# Binding a Pseudoalteromonas FHA domain with a minibinder

A phenylalanine in a surface loop marks this site on an FHA domain-containing protein from Pseudoalteromonas. A 94-residue minibinder meets it with two helices and their connecting loop. Every structure and binding effect described here is predicted by computation rather than measured.

Target sequence: MAHLLLAQTNDHILLKPLHRFGRAQDEVDTQVFGIEISRHHAVIVWTGEQWMLKDISKNGVFVNQVKISPEVDTVLSLGDVITFSDLHPHSFVVSSLAPPKQSG

Starting binder: SHLMWAYISTILNIIQFKGAKDPKAVNKAYNKIVDEELAKDKKVMKKFLALLKKLIDEIKAKVKKGELPNTSEKDVKTYEDLHAKAEAELKKMQ

Here is the predicted structure of the unmutated complex.
Amino acid sequence: MAHLLLAQTNDHILLKPLHRFGRAQDEVDTQVFGIEISRHHAVIVWTGEQWMLKDISKNGVFVNQVKISPEVDTVLSLGDVITFSDLHPHSFVVSSLAPPKQSG
Amino acid sequence: SHLMWAYISTILNIIQFKGAKDPKAVNKAYNKIVDEELAKDKKVMKKFLALLKKLIDEIKAKVKKGELPNTSEKDVKTYEDLHAKAEAELKKMQ
């Protein structure tokens, strides 16, 4: 299973095959607080081959402190540090990129 | 100001991930203020900070009872200090 590590608490967030991030409590899979966080801010998706990060926000998504392009999906690598704004104190570290489990 | 919101967001993000199960009233109020662009309304922000203070006090009581093993008294003090900073930033608003 793929998961992110929240650096501030050492909690793991298990990634669903389509995992939504944002401020809108009942419309995302992981809520992130912040005035600069969009209601629907980012999506991490399993394509069948790799984990991709998509920026759908107003104010950007950052990987290793570099703002990613909203025009293309970003391939995630182990150890990537994701933040959802340049003011956001929370870092999400890519700690596993295992494919989603298929149930039989 | 951005500092006030940074302090508030820090509190809420840490509390959410440390396993305080459900700050729904605070979360709903926070999202409503941001969605309706009421963040400049000092009266609304005073009410929100009071609601956030109530959440912190509830967490403090649970920590003293041992009901939140992932949260320490030092963590609670951090929340209280950040809340006081947010209140100070609110007082600077004209």

Each variant is made from, and compared with, the best design so far. Its mutations carry forward only if it takes that place.

## 1. Val34Tyr

Q: Val34, in binder helix 2, rests against target Arg23 and Ile35. What does tyrosine do here?

A: The variant is predicted to bind more weakly, with no reliable pose. The ring may be too large for the space.

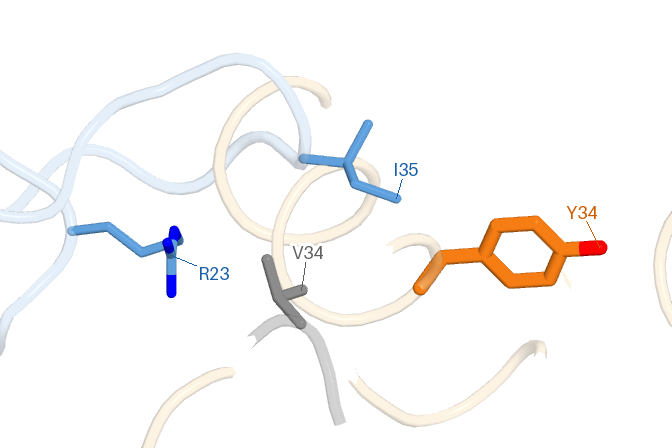
Val34Tyr overlaid on the earlier pose near Arg23 and Ile35, with the old side chain gray, the new one orange and target residues blue. In every panel, a dashed line is a polar contact in that particular model; a bond that most other predictions lack is treated as absent in the text.

## 2. Ser9Leu and Asn31Thr

Q: Ser9 in helix 1 touches target Phe33, and Asn31 in helix 2 hydrogen-bonds to target Arg23. How do leucine and threonine compare?

A: Together they are predicted to destabilize the complex, and the binder's placement is uncertain. Leucine could crowd Phe33, or threonine could fall short of Arg23.

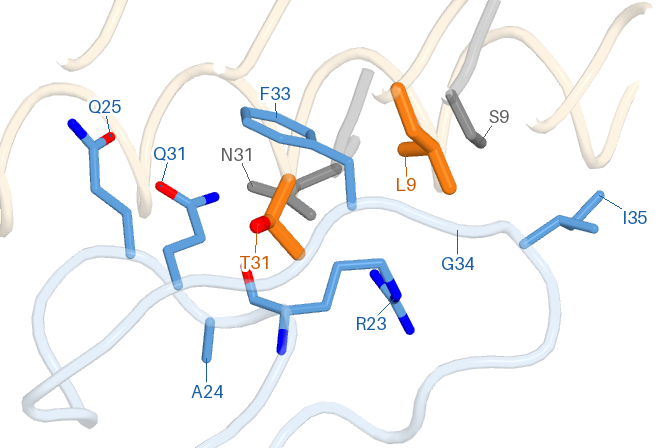
Ser9Leu and Asn31Thr on the earlier pose, near target Arg23, Gln25 and Phe33.

## 3. Phe17Glu and Tyr30Gly

Q: The binder's loop residue Phe17 contacts target Leu6, Ile13, Thr30 and Phe92. Tyr30 in helix 2 lies against target Phe33 and Gly34, hydrogen-bonding to the Gly34 and Ile35 backbone. What follows from glutamate and glycine?

A: Predicted binding is weaker, and no clear pose emerges. Removing both rings probably sacrifices nonpolar packing, though their effects cannot be separated.

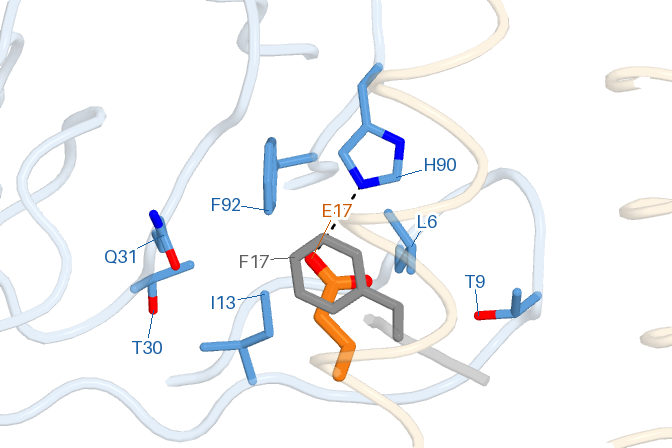
Phe17Glu near target Leu6, Ile13, Thr30 and Phe92.

## 4. Ile14Ser

Q: Ile14 in helix 1 only grazes target Thr9 and His90. Does a serine matter?

A: This mutation is predicted to weaken binding and leaves the pose unresolved. Such faint contacts hardly explain that; a larger nonpolar side chain may support the binder's own fold.

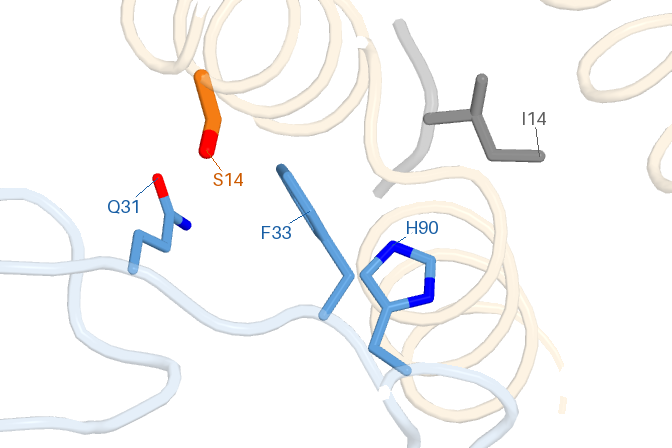
Ile14Ser on the earlier pose, with target Gln31, Phe33 and His90.

## 5. Asn13Arg

Q: Asn13 in helix 1 touches target Phe33 and His90, and hydrogen-bonds to His88 and the Phe33 backbone. What happens with arginine?

A: Arginine is predicted to destabilize the complex, and its contacts cannot be assigned. It is probably too long for a spot where a short side chain meets the target backbone.

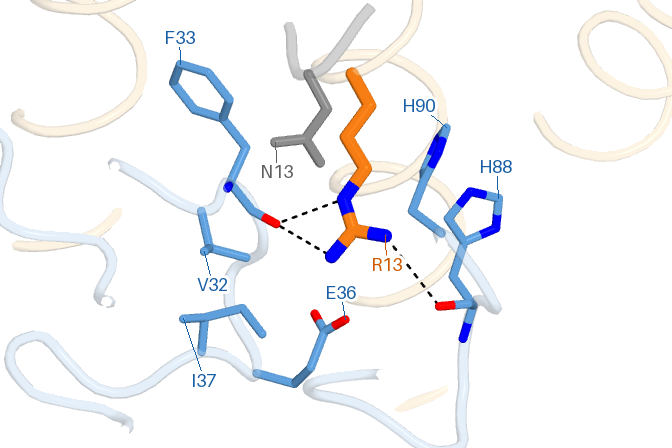
Asn13Arg near target Phe33, His88 and His90.

## 6. Ala6Thr and Lys18Arg

Q: Ala6 in helix 1 has no lasting target contact, while Lys18 in the loop brushes target Thr9 and Asp11. What do threonine and arginine change?

A: The variant is predicted to bind far more tightly and becomes the best design so far. Arg18 meets Thr9 and forms a salt bridge with Asp11, while Thr6 still has no steady partner. The salt bridge is the likelier cause, although neither mutation is tested alone.

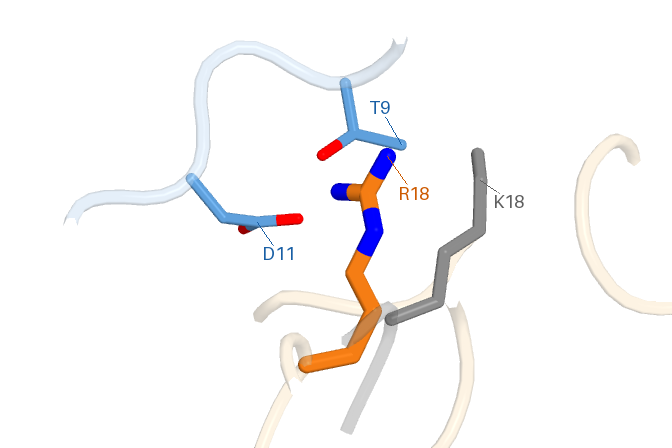
Lys18Arg with target Thr9 and Asp11.

## 7. Trp5Met

Q: Trp5 in helix 1 leans on target Ile35. How does methionine fare?

A: It is predicted to stabilize the complex and is kept. Met5 still touches Ile35, now joined by binder His2, while binder Phe17 loses target Thr30. A slimmer, flexible side chain may fit around Ile35 more easily.

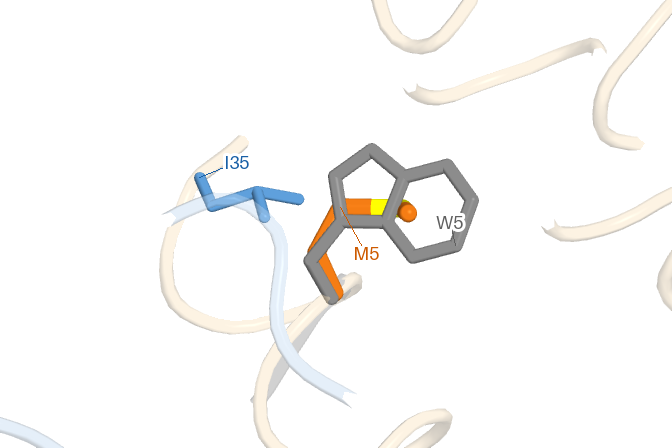
Trp5Met beside target Ile35.

## 8. Tyr30Leu and Asp35Gln

Q: Binder Tyr30 now contacts target Arg23 and Phe33 and hydrogen-bonds to the Gly34 backbone. Asp35, also in helix 2, forms salt bridges with target Arg23 and Arg39. What if they become leucine and glutamine?

A: Much weaker binding is predicted, without a dependable pose. Leucine lacks the hydroxyl and glutamine the charge, so either loss could contribute.

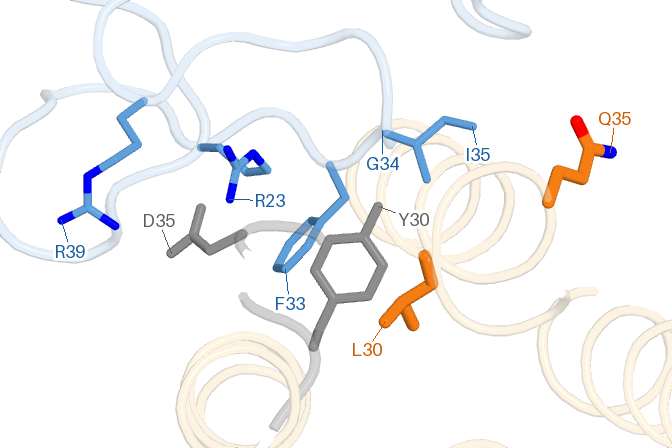
Tyr30Leu and Asp35Gln on the earlier pose, near target Arg23, Phe33, Gly34 and Arg39.

## 9. Asn31Ser

Q: Binder Asn31 hydrogen-bonds to both the side chain and backbone of target Arg23. What is the effect of serine?

A: It is predicted to destabilize the complex greatly, leaving the arrangement uncertain. Serine, like the earlier threonine, may lack the reach of asparagine's amide.

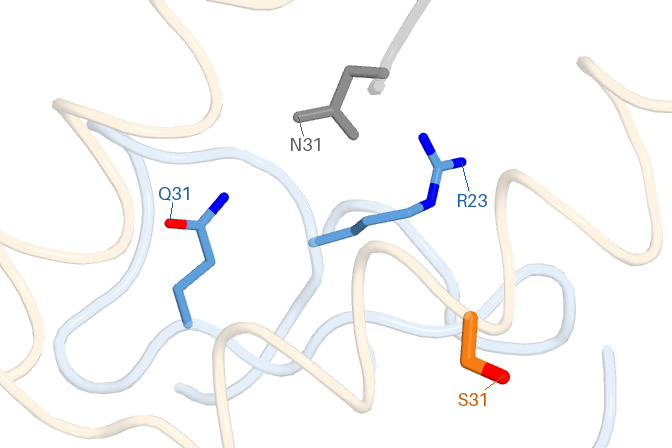
Asn31Ser on the earlier pose, with target Arg23 and Gln31.

## 10. His2Tyr

Q: His2, early in helix 1, touches target Ile35. How does tyrosine compare?

A: Predicted binding is essentially unchanged, so histidine stays. Tyr2 also touches Ile35, and binder Phe17 regains target Thr30. Either ring seems adequate.

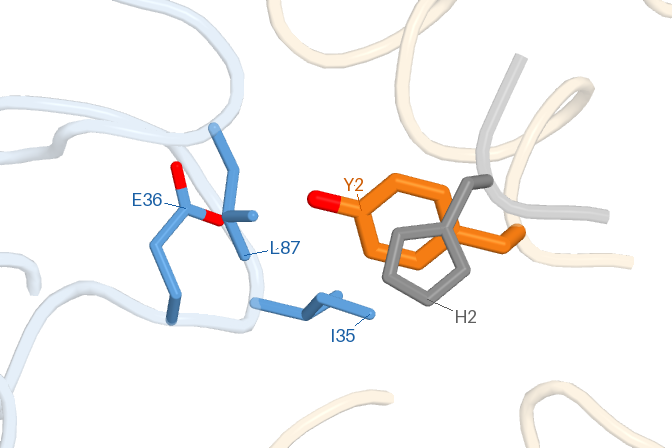
His2Tyr near target Ile35, Glu36 and Leu87.

## 11. Ile14Arg and Arg18Ala

Q: Binder Ile14 now rests on target Thr9, and Arg18 pairs with target Asp11. What results from arginine at 14 and alanine at 18?

A: The variant is predicted to bind far more weakly and cannot be placed reliably. Alanine cannot keep the salt bridge, and a charge may suit position 14 poorly.

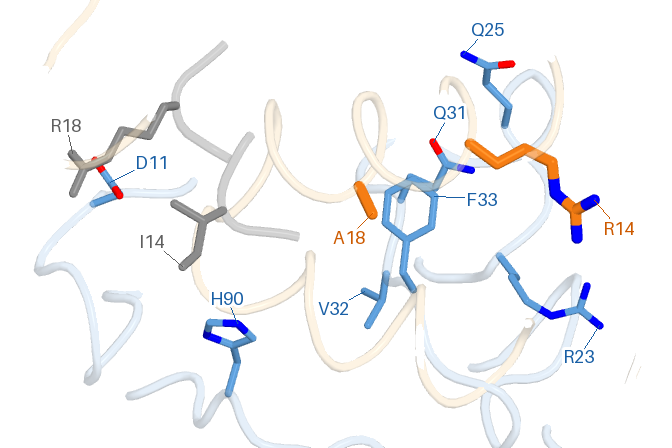
Ile14Arg and Arg18Ala on the earlier pose, with target residues including Asp11, Phe33 and His90.

## 12. Ile14Leu and Ala39Tyr

Q: Binder Ile14 contacts target Thr9, while Ala39, in the loop after helix 2, has no steady target partner. What about leucine and tyrosine?

A: Tighter binding is predicted, and both mutations carry forward. Leu14 lies against target His90, and Tyr39 reaches target Ile35. Either new packing contact could account for the gain.

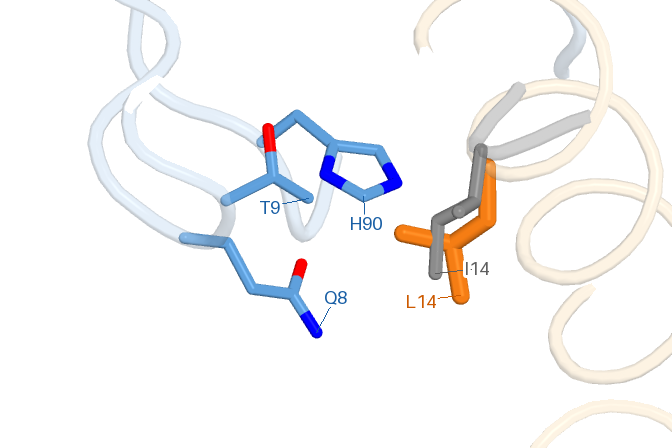
Ile14Leu near target Gln8, Thr9 and His90.

## 13. Lys24Arg and Asp35Lys

Q: In helix 2, Lys24 skims target Gln25, and Asp35 pairs with target Arg23 and Arg39. How do arginine and lysine behave?

A: They are predicted to destabilize the complex severely, and the binder shifts. Arg24 still only skims Gln25, and Lys35 has no lasting contact. Binder His2 and Met5 leave target Ile35, and Arg18 loses its salt bridge. Repulsion between Lys35 and the target arginines is a plausible cause.

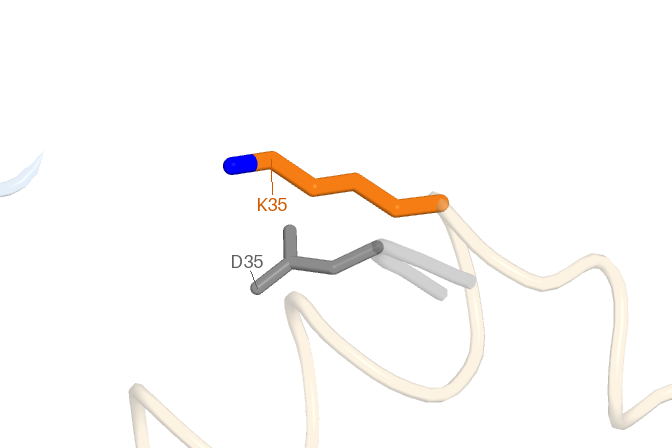
Asp35Lys with the old binder overlaid on the new pose and no target residue near enough to draw.

## 14. Asn13Asp and Arg18Gly

Q: Binder Asn13 touches target Phe33 and His90 and bonds to the Phe33 backbone, while Arg18 bridges to target Asp11. What do aspartate and glycine do?

A: This pair is predicted to weaken binding. Asp13 keeps those contacts and adds a hydrogen bond to target His88, but Gly18 scarcely reaches Asp11. The missing salt bridge is the likelier explanation.

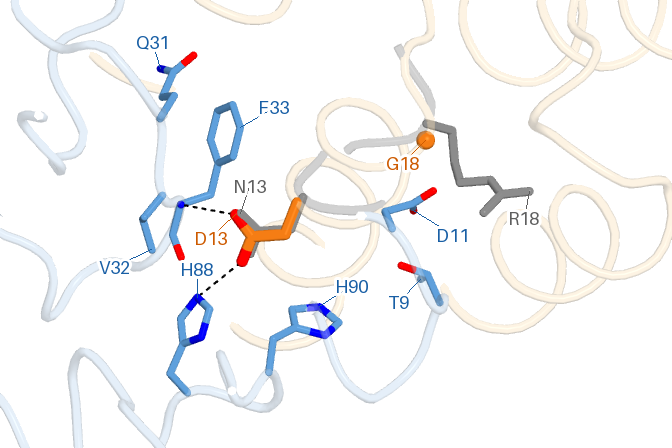
Asn13Asp and Arg18Gly near target Asp11, Phe33, His88 and His90.

## 15. Pro23Trp

Q: Pro23 in helix 2 makes no consistent target contact. What happens with tryptophan?

A: The variant is predicted to bind much more tightly and becomes the best design so far. Trp23 settles against target Phe33, probably burying more of its ring. Binder Phe17 trades target Phe92 for Asp11, and Asn31 moves its backbone hydrogen bond from target Arg23 to Gln25. Binder Gln16 stops packing against target Gln31.

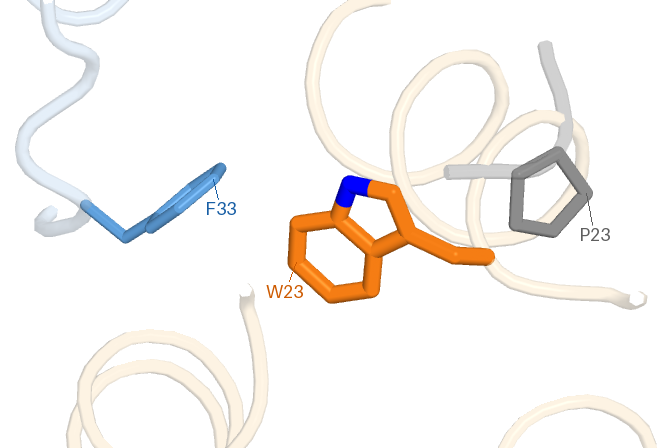
Pro23Trp beside target Phe33.

## 16. Val34Asp

Q: Binder Val34 still sits against target Arg23 and Ile35. How does aspartate fare?

A: Predicted binding is far weaker. Asp34 gains a salt bridge with Arg23 but loses Ile35. Binder Phe17 leaves target Leu6 and Ile13, and Asn27 leaves target Gln25, although Leu14 gains contact with target His90 and Asn31 a hydrogen bond to Gln25. Together with the tyrosine result, this suggests that position 34 needs a compact nonpolar side chain.

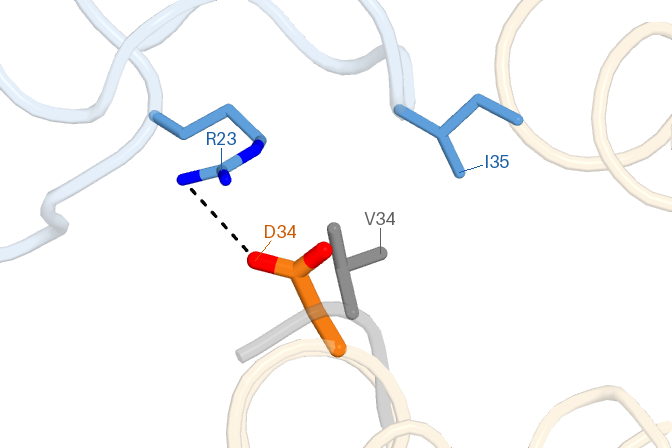
Val34Asp with target Arg23 and Ile35.

## What this target wants from a binder

The best design overall is variant 15, predicted to bind far more tightly than the start. It carries Trp5Met, Ala6Thr, Ile14Leu, Lys18Arg, Pro23Trp and Ala39Tyr.

Final binder: SHLMMTYISTILNLIQFRGAKDWKAVNKAYNKIVDEELYKDKKVMKKFLALLKKLIDEIKAKVKKGELPNTSEKDVKTYEDLHAKAEAELKKMQ

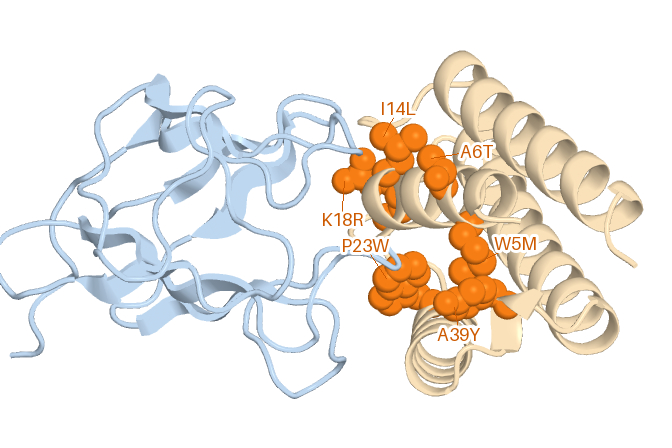
The final complex, with the target pale blue, the binder pale orange and side chains that differ from the start as orange spheres.

The predictions favor surrounding target Phe33 with aromatic rings at binder positions 23 and 30, alongside Ser9, Leu12, Asn13, Gln16 and Asn27. They favor modestly sized nonpolar residues, Met5 and Val34, against target Ile35, and retain Phe17 over target Leu6 and Ile13. Position 14 appears to prefer a nonpolar side chain too, although neither Leu14 nor Tyr39 is a steady contact in the final model.

Around this packing, binder Asn13, Gln16, Tyr30 and Asn31 hydrogen-bond to the target backbone. The favored charges are complementary: Arg18 faces target Asp11, and Asp35 faces target Arg23 and Arg39, though the evidence for both comes from paired mutations.

The predictions disfavor tyrosine or aspartate at binder position 34, arginine at 13, and serine at 14 or 31. They also count against variants that give up the charge at 18 or 35, or the ring at 30.